# Designing a nanobody against an ArsR/SmtB regulator

The target is a metalloregulator ArsR/SmtB family transcription factor from Thermodesulfobacteriaceae.

Target sequence: MDLIRLTKVLKALSDPTRLEIVALLSFRPHCVCELVNIIGFSQPTISRHLQVLTDAGITSFEKSKFFIIYKLSPKDEFTHKILDTLLEELKKQGLYDEIISKTTPNSQFLFQSLKTNTLKEGGSA

Starting nanobody, numbered sequentially along the chain: QVQLQESGGGLVQPGGSLRLSCAASGTTISKKFMGWYRQAPGKERELVASIYADGFTDYAESVEGRFTISRDNVKNTLYLQMNSLKPEDTAMYYCRDMISGSWGQGTQVTVSS

Backbone model:
């Protein structure tokens, strides 16, 4: 881990919206549309936050037939440690439960549909 | 502080079944993002199954339909039910806390043709 890589991870996590996305992705995988509905920003804004997280090696994605599915996928040991610390702090402060409480029955239906269909077209590297 | 201890590995014939267990201490695995990895000789560790905080499960294509991840919150134990085992499933199997990155010690599964 060099200083550039370490700084990229820290910068990616230094944003309230990206911390919210990290919490939601620790709870279950999400497509961009679900994150838009839960968080309330525009799809281009959410997609840009996801790109920052993916470029930093915090998240990854798979393509389904109609969706891009994002998942937590920490790339190295430092990223694991920092995520663990951040998620534990969010839980301790009651913020994790507050974020998760924003999920809706529609999000649950989409999540269930994604699981049962197993329609995956993205590359796994 | 988190400790993960696997058990249930062994020698089994092709087509057989095994259930792996991962006992956790120093943490509660209910509503946690957990996974099972495997490492065949000379290969990198690979994720074979994961279970998310809300109970969503995901599987590698190579094991989908044959393996089932689950957990028992009373026993604080993660499971991997492995059915229709193949020689290619021969590996050391590890459970992992997918957020902290903590590993168990591993349990050997050998599928002998």
């Amino acid at each position: 881990m060099d200083l550039i890589r370490l700084t990229k991870v820290l910068k990616a996590l230094s944003d309230p919206t990206r911390l919210e996305i990290v919490a939601l992705l620790s709870f279950r995988p999400h497509c961009v549309c679900e994150l838009v509905n839960i968080i309330g920003f525009s799809q281009p804004t959410i997609s840009r936050h996801l790109q920052v997280l993916t470029d930093a090696g915090i998240t990854s994605f798979e393509k389904s037939k109609f969706f891009i599915i994002y998942k937590l996928s920490p790339k190295d040991e430092f990223t694991h440690k920092i995520l663990d610390t951040l998620l534990e702090e969010l839980k301790k402060q009651g913020l994790y439960d507050e974020i998760i409480s924003k999920t809706t029955p529609n999000s649950q239906f989409l999540f269930q549909s994604l699981k049962t269909n197993t329609l995956k077209e993205g590359g796994s590297a | 502080q988190v400790q993960l201890q696997e058990s249930g590995g062994g020698l089994v014939q092709p087509g057989g079944s095994l259930r792996l267990s991962c006992a956790a201490s120093g943490t509660t695995i209910s509503k946690k993002f957990m996974g099972w990895y495997r490492q065949a000789p000379g290969k990198e560790r690979e994720l074979v199954a994961s279970i998310y905080a809300d109970g969503f499960t995901d599987y590698a294509e190579s094991v989908e339909g044959r393996f089932t991840i689950s957990r028992d919150n009373v026993k604080n134990t993660l499971y991997l039910q492995m059915n229709s085992l193949k020689p290619e499933d021969t590996a050391m199997y590890y459970c992992r806390d997918m957020i902290s990155g903590s590993w168990g010690q591993g349990t050997q599964v050998t599928v002998s043709s």

All structures and binding changes here are computed predictions, not experimental observations.

## CDR1 and CDR2 around target F27

Step 1. Does K31G+D54S cost the nanobody any binding?

Prediction: No, it gains a great deal. Binder position 54 gives up a salt bridge with target R28, but serine keeps the backbone hydrogen bond to target F27, adds another from its hydroxyl, and contacts target P105. G31 grazes target K91, whereas K31 had no steady partner. The binder shifts, moving its F56 from target F111 toward R28, L110 and L114. Neither mutation can be credited alone, and both are carried forward.

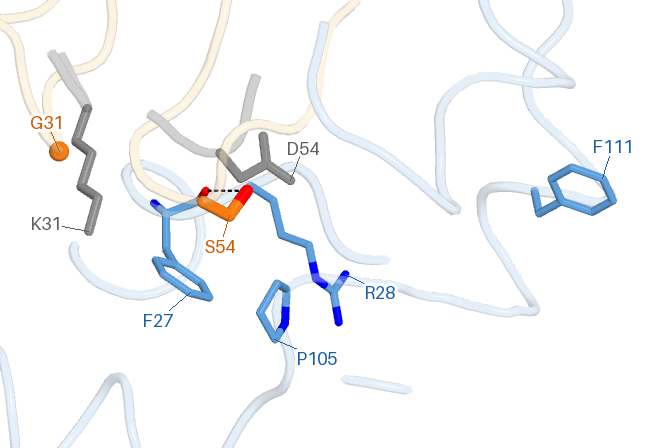
D54S and K31G with target F27, R28, P105 and F111, showing old side chains in gray, new ones in orange and target residues in blue. The close-ups each come from a single predicted structure, whose polar contacts are dashed; the text counts only contacts that most of the models share.

Step 2. Should we worry that A53V+D58Y might wreck binding?

Prediction: No, it seems to leave binding alone. Valine adds target S26 to alanine's contact with target F27, while tyrosine loses D58's salt bridge with target K71. The effects may cancel, or both may be small. Neither mutation is kept.

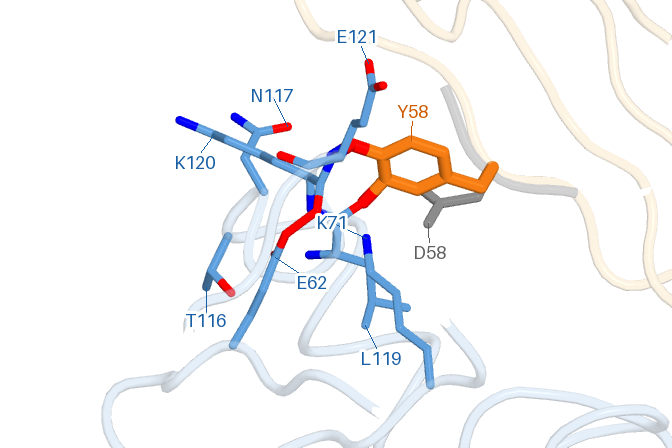
D58Y with target E62, K71 and L119.

Step 3. Good or bad for binding: A53P?

Prediction: Good, and it joins the best design so far. Proline rests against target S26 as well as F27, and the pose shifts. Valine reaches the same residues, so the benefit may come from proline stiffening the loop.

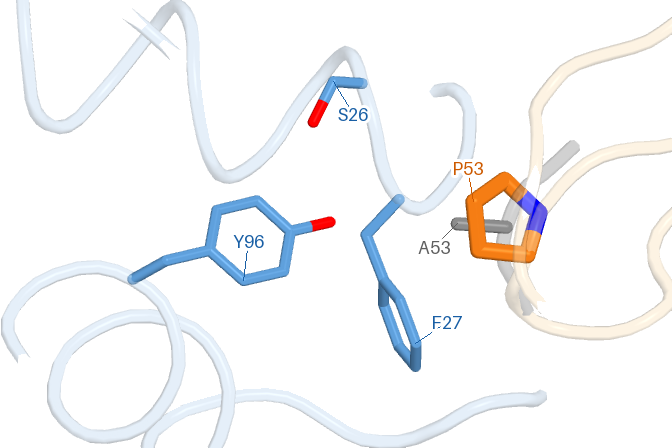
A53P with target S26, F27 and Y96.

Step 4. Does S54I cost us anything?

Prediction: Yes, much binding is lost, so S54 stays. Serine sits against target F27, R28 and P105, but with isoleucine the binder cannot be placed reliably. A bulky side chain with no hydroxyl for the target F27 backbone probably fits poorly here.

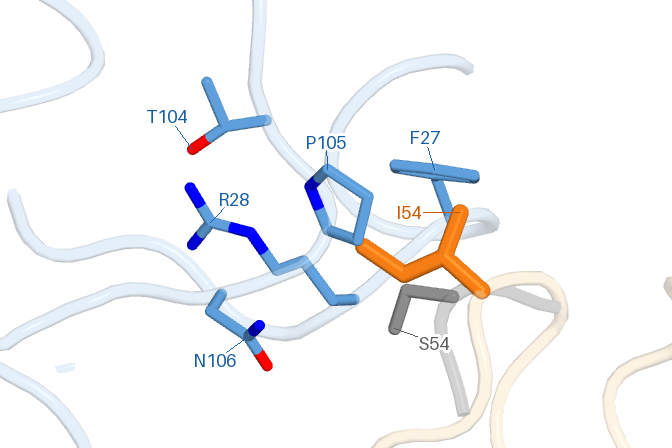
S54I laid onto the earlier design's pose, with target F27, R28 and P105.

Step 5. Is there reason to fear T57D?

Prediction: No, binding stays about the same. T57 has no steady partner, whereas aspartate forms a salt bridge and a backbone hydrogen bond with target K115 in a shifted pose. The cost of shedding water from those charges may offset their attraction. T57 stays.

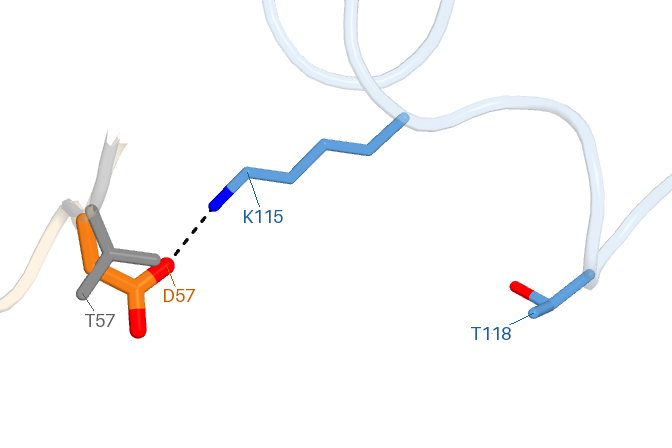
T57D with target K115 and T118.

## CDR3 at the target H80 helix, alongside CDR2

Step 6. Is Y59T+I99S good or bad for binding?

Prediction: Very bad, and the pair is dropped. Binder I99 lies against target L83, D84 and L87, while binder Y59 has no steady contact. The variant has no dependable pose. Losing the hydrophobic isoleucine is a plausible cause, though Y59T may contribute.

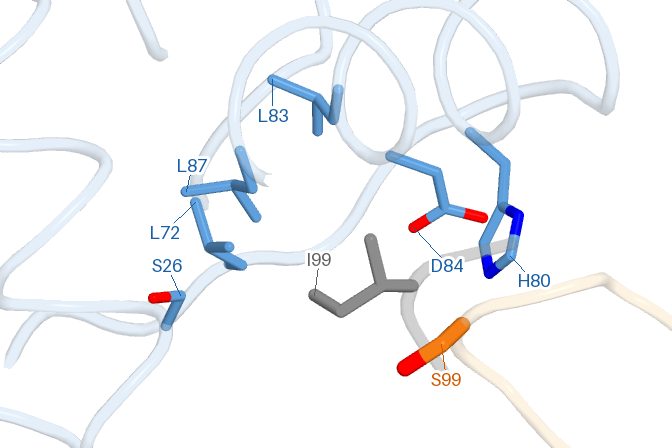
I99S with target H80, L83, D84 and L87.

Step 7. Do we lose any binding with S54A+Y59I?

Prediction: Yes, a great deal, so neither is kept. Alanine retains serine's neighbours but lacks the hydroxyl that bonds to the target F27 backbone, and the pose shifts. Position 59 has no steady contact before or after, so any effect there is probably indirect.

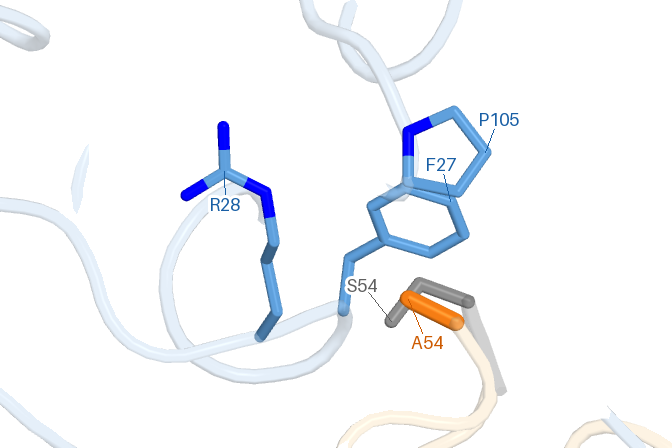
S54A with target F27, R28 and P105.

Step 8. Should we worry about I99P?

Prediction: Yes, binding worsens sharply, and I99 stays. Proline only brushes target D84, losing the contacts with target L83 and L87 and the backbone hydrogen bond to target H80. Its short ring and constrained backbone probably suit this helix poorly. A new salt bridge from binder R96 to target E77 does not compensate.

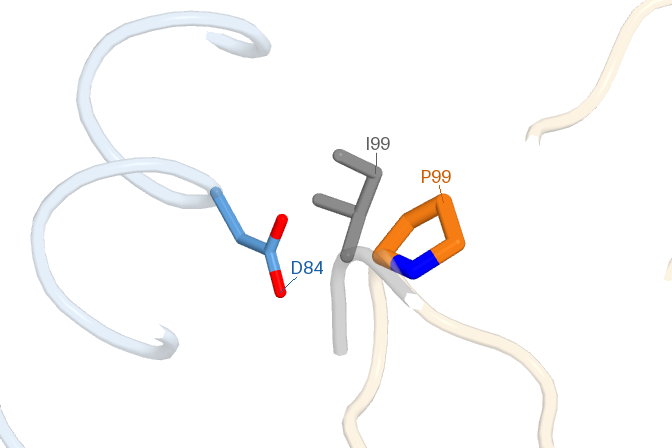
I99P with target D84, the old binder laid onto the new pose.

## The CDR2 face, from target S26 to K71

Step 9. Good or bad for binding: P53Y+Y59F?

Prediction: Very bad, so both are discarded. Tyrosine 53 keeps target F27, reaches target Y96 and hydrogen-bonds to target K91, but leaves target S26. Position 59 still has no steady partner. The loop shape set by proline may matter more than added reach, though the pair is not separated.

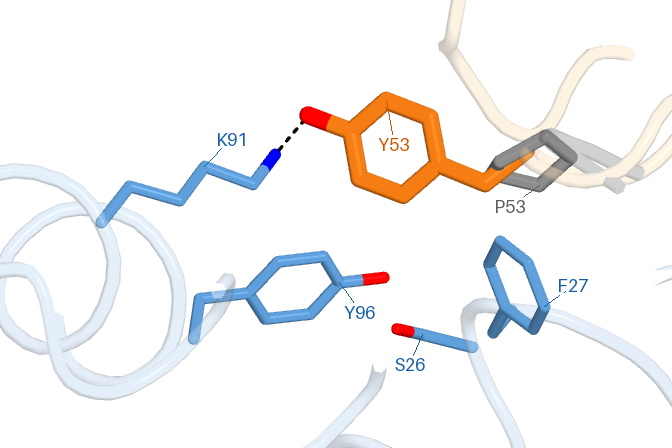
P53Y with target S26, F27, K91 and Y96.

Step 10. Does Y52S come at a cost?

Prediction: Yes, a large one, and Y52 stays. Its ring spans target F27, R28 and P29, and with serine no convincing bound arrangement emerges. This stretch probably needs a broad side chain to cover it.

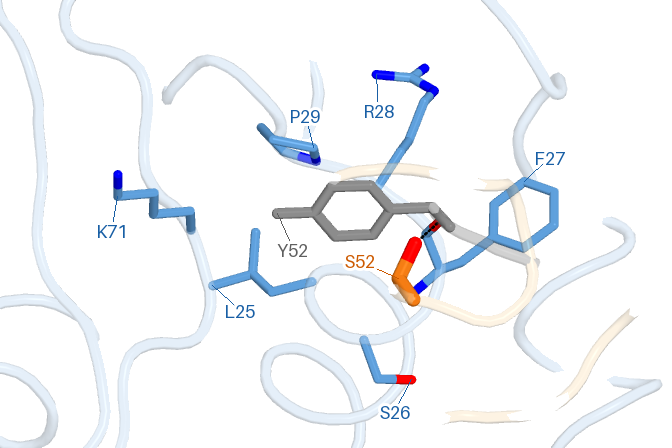
Y52S with target F27, R28 and P29.

Step 11. Might D58E+M98A wreck binding?

Prediction: Yes, it becomes far weaker, and the pair is dropped. Glutamate preserves the salt bridge with target K71, and alanine preserves the backbone hydrogen bond to target H80. Binder P53 leaves target S26, but new polar contacts form elsewhere. The contacts do not explain so large a loss.

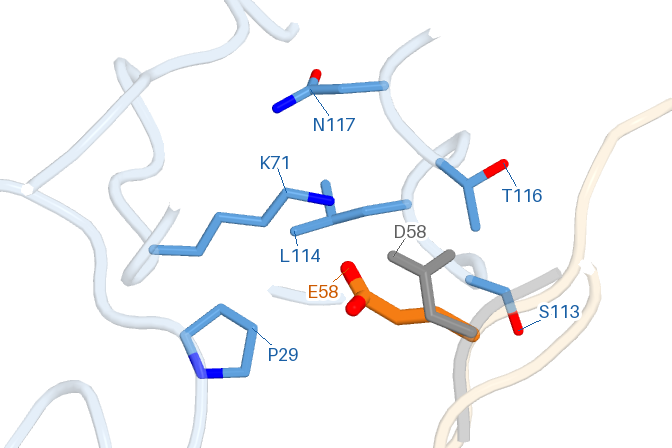
D58E with target P29, K71 and L114.

## The flanks of CDR2 and CDR3

Step 12. Is D58I+G101P good or bad for binding?

Prediction: Very bad, and neither is kept. Isoleucine trades the salt bridge with target K71 for contact with target L119. Proline meets target K81, whereas glycine grazed target H80. The binder shifts, its R96 loses a hydrogen bond to target H80, and its D97 nears the like charge of target D84. Either mutation could be responsible.

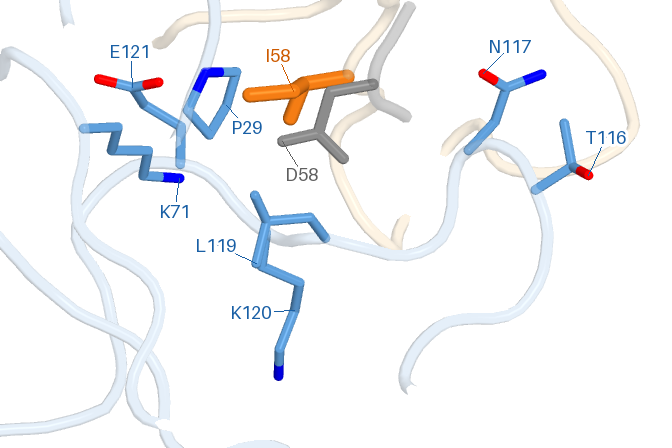
D58I with target K71 and L119.

Step 13. Does Y59E+G101A cost us binding?

Prediction: Yes, binding is lost, so both are set aside. Alanine touches target H80 more fully than glycine does, and position 59 again has no steady contact. These contacts leave the loss unexplained, though Y59 may support the nanobody's own structure.

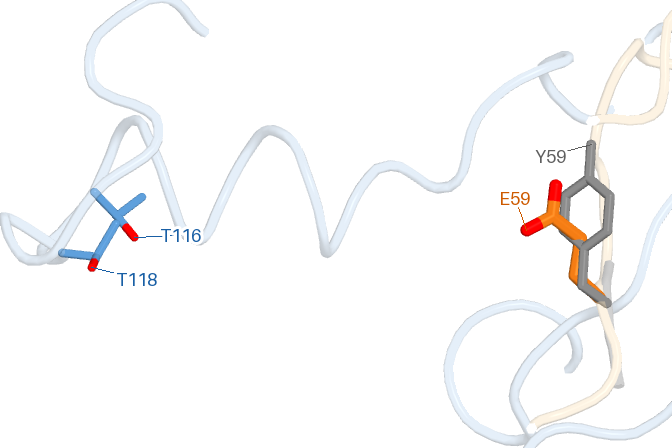
Y59E with target T116 and T118.

Step 14. Should P53E+D58N worry us?

Prediction: Yes, binding worsens, and the pair is dropped. Glutamate gains a salt bridge with target K91 and a hydrogen bond to target Y96, but leaves target S26. Neutral asparagine loses the salt bridge with target K71. The new polar contacts apparently do not repay what is given up.

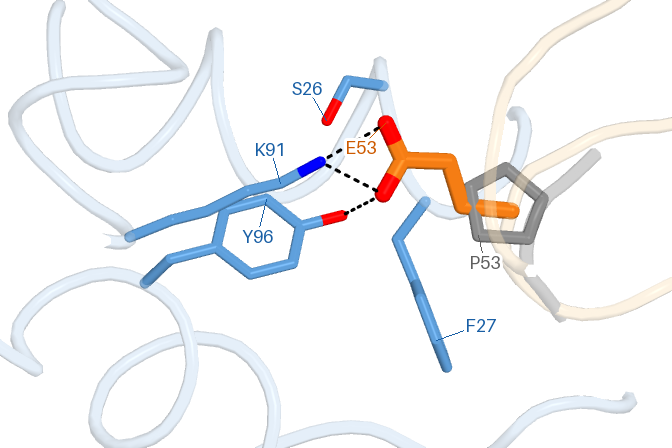
P53E with target S26, F27, K91 and Y96.

Step 15. Good or bad for binding: P53T+D58H?

Prediction: Very bad, so the best design so far stands. Threonine replaces proline's close fit against target S26 with a hydrogen bond to its backbone. Histidine leaves target K71 and bonds to the backbone of target L114. Losing the rigid ring, the negative charge or both may be to blame.

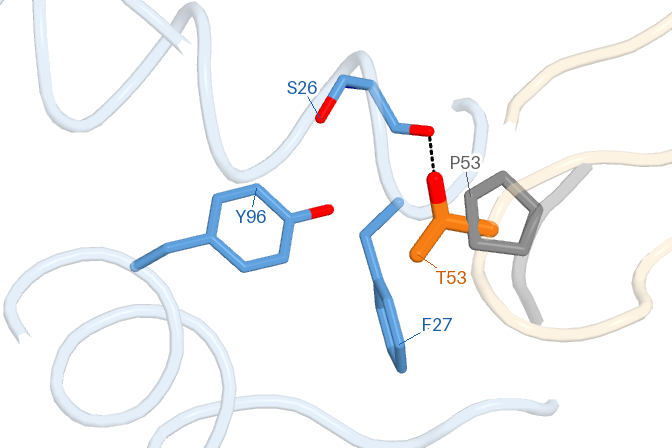
P53T with target S26, F27 and Y96.

## Side chains facing target P29, L72 and the H80 helix

Step 16. Is there a price for F56R+I99L?

Prediction: Yes, a heavy loss of binding, and neither is kept. Binder F56 covers target P29 and L110, and binder I99 fits against target L83, D84 and L87. The variant cannot be positioned with confidence. A charge on a hydrophobic patch, or leucine's different branching, could explain this.

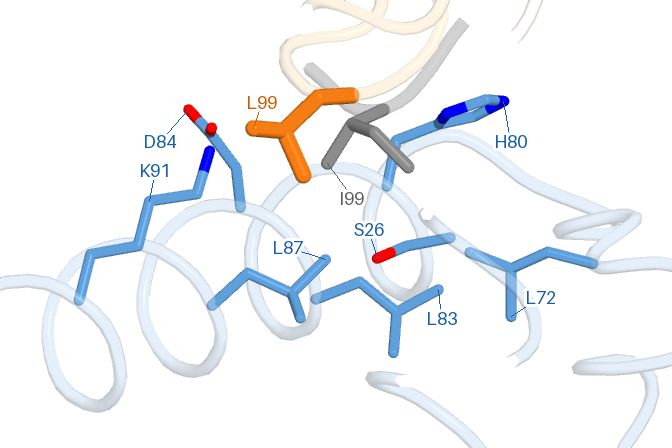
I99L laid onto the earlier design's pose, with target H80, L83, D84 and L87.

Step 17. Should we worry that F33I+D58E might wreck binding?

Prediction: No, it should enhance it, and both are carried forward. Isoleucine settles against target S26 and L72, which phenylalanine only skims, while glutamate keeps the salt bridge with target K71. Binder K32 gains salt bridges with target D84 and E88, and the binder G31 backbone bonds to target K91. A better fit at 33 is plausible but not isolated. Since D58E is tolerated here, M98A becomes the likelier culprit in step 11.

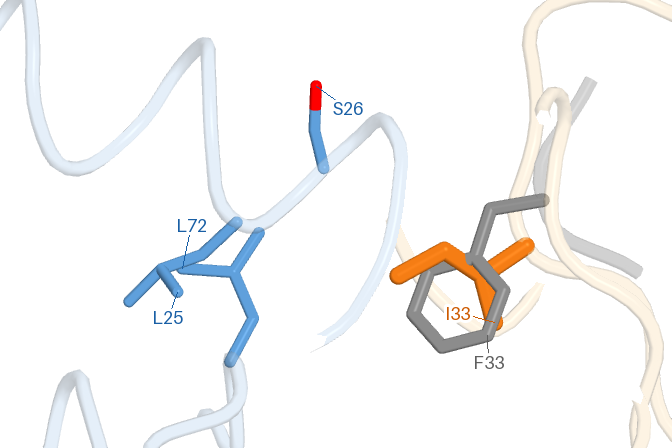
F33I with target L25, S26 and L72.

Step 18. Is G31W+Y52Q good or bad for binding?

Prediction: Very bad, and both are discarded. Beforehand, G31 bonds to target K91 and Y52 covers target F27, R28 and P29; afterwards there is no reliable pose. Removing the ring echoes step 10, and tryptophan may also crowd CDR1.

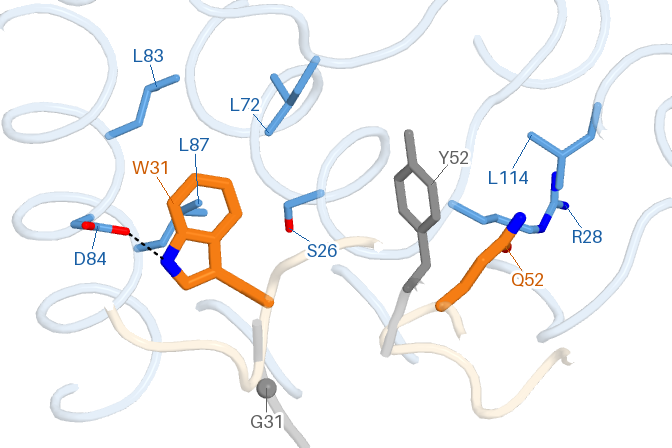
Y52Q and G31W with target S26, R28, L72, D84 and L87.

Step 19. Does S54A+S100Y cost us anything?

Prediction: Yes, binding weakens, and neither is kept. Alanine again loses the side-chain hydrogen bond to target F27. Tyrosine adds target K81 to serine's contact with target D84, but the pose shifts and binder R96 and M98 lose their hydrogen bonds to target H80. Both mutations may contribute.

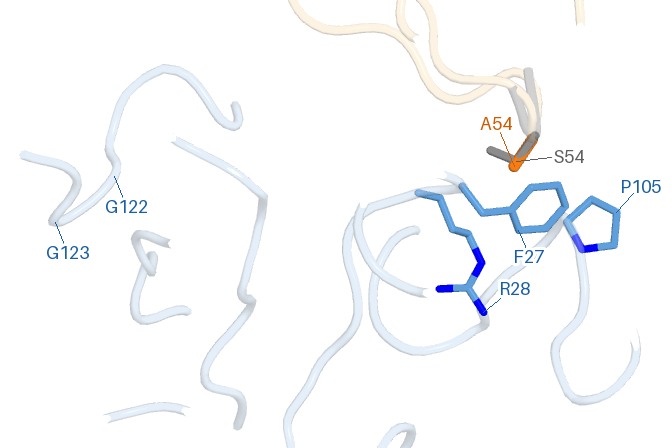
S54A with target F27, R28 and P105.

## The whole interface

The best design overall carries K31G+F33I+A53P+D54S+D58E. It is predicted to bind far better than the start, with a confidently modelled interface.

Final sequence: QVQLQESGGGLVQPGGSLRLSCAASGTTISGKIMGWYRQAPGKERELVASIYPSGFTEYAESVEGRFTISRDNVKNTLYLQMNSLKPEDTAMYYCRDMISGSWGQGTQVTVSS

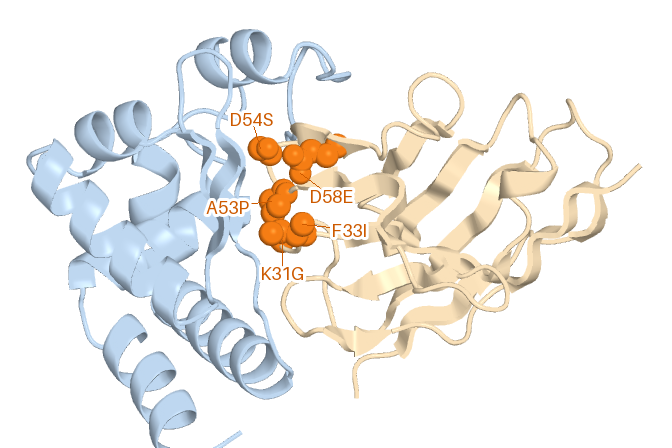
The final complex, with the target in pale blue, the binder in pale orange and side chains that differ from the start as orange spheres.

The predictions favor a CDR2 that closely follows target S26 to P29: a broad aromatic ring at binder position 52, proline at 53, and serine at 54 to hydrogen-bond with the target F27 backbone. Beside these, hydrophobic F56 covers target P29, L110 and L114, and an acid at 58 pairs with target K71, although step 2 suggests that bridge is not indispensable.

In CDR3, the predictions favor isoleucine at 99 against target D84 and L87, with the binder's hydrogen bonds to target H80 intact. In CDR1, they favor glycine at 31, a branched hydrophobic residue at 33 against target S26 and L72, and K32 facing target D84 and E88. The CDR1 evidence comes only from paired mutations, as does the case for keeping binder F56, Y59 and M98.

The predictions argue against shrinking binder Y52, replacing S54 with a hydrophobic residue, putting proline at 99, or giving up P53 for extra polar contacts. On this target, an added salt bridge or hydrogen bond is not enough to expect stronger binding.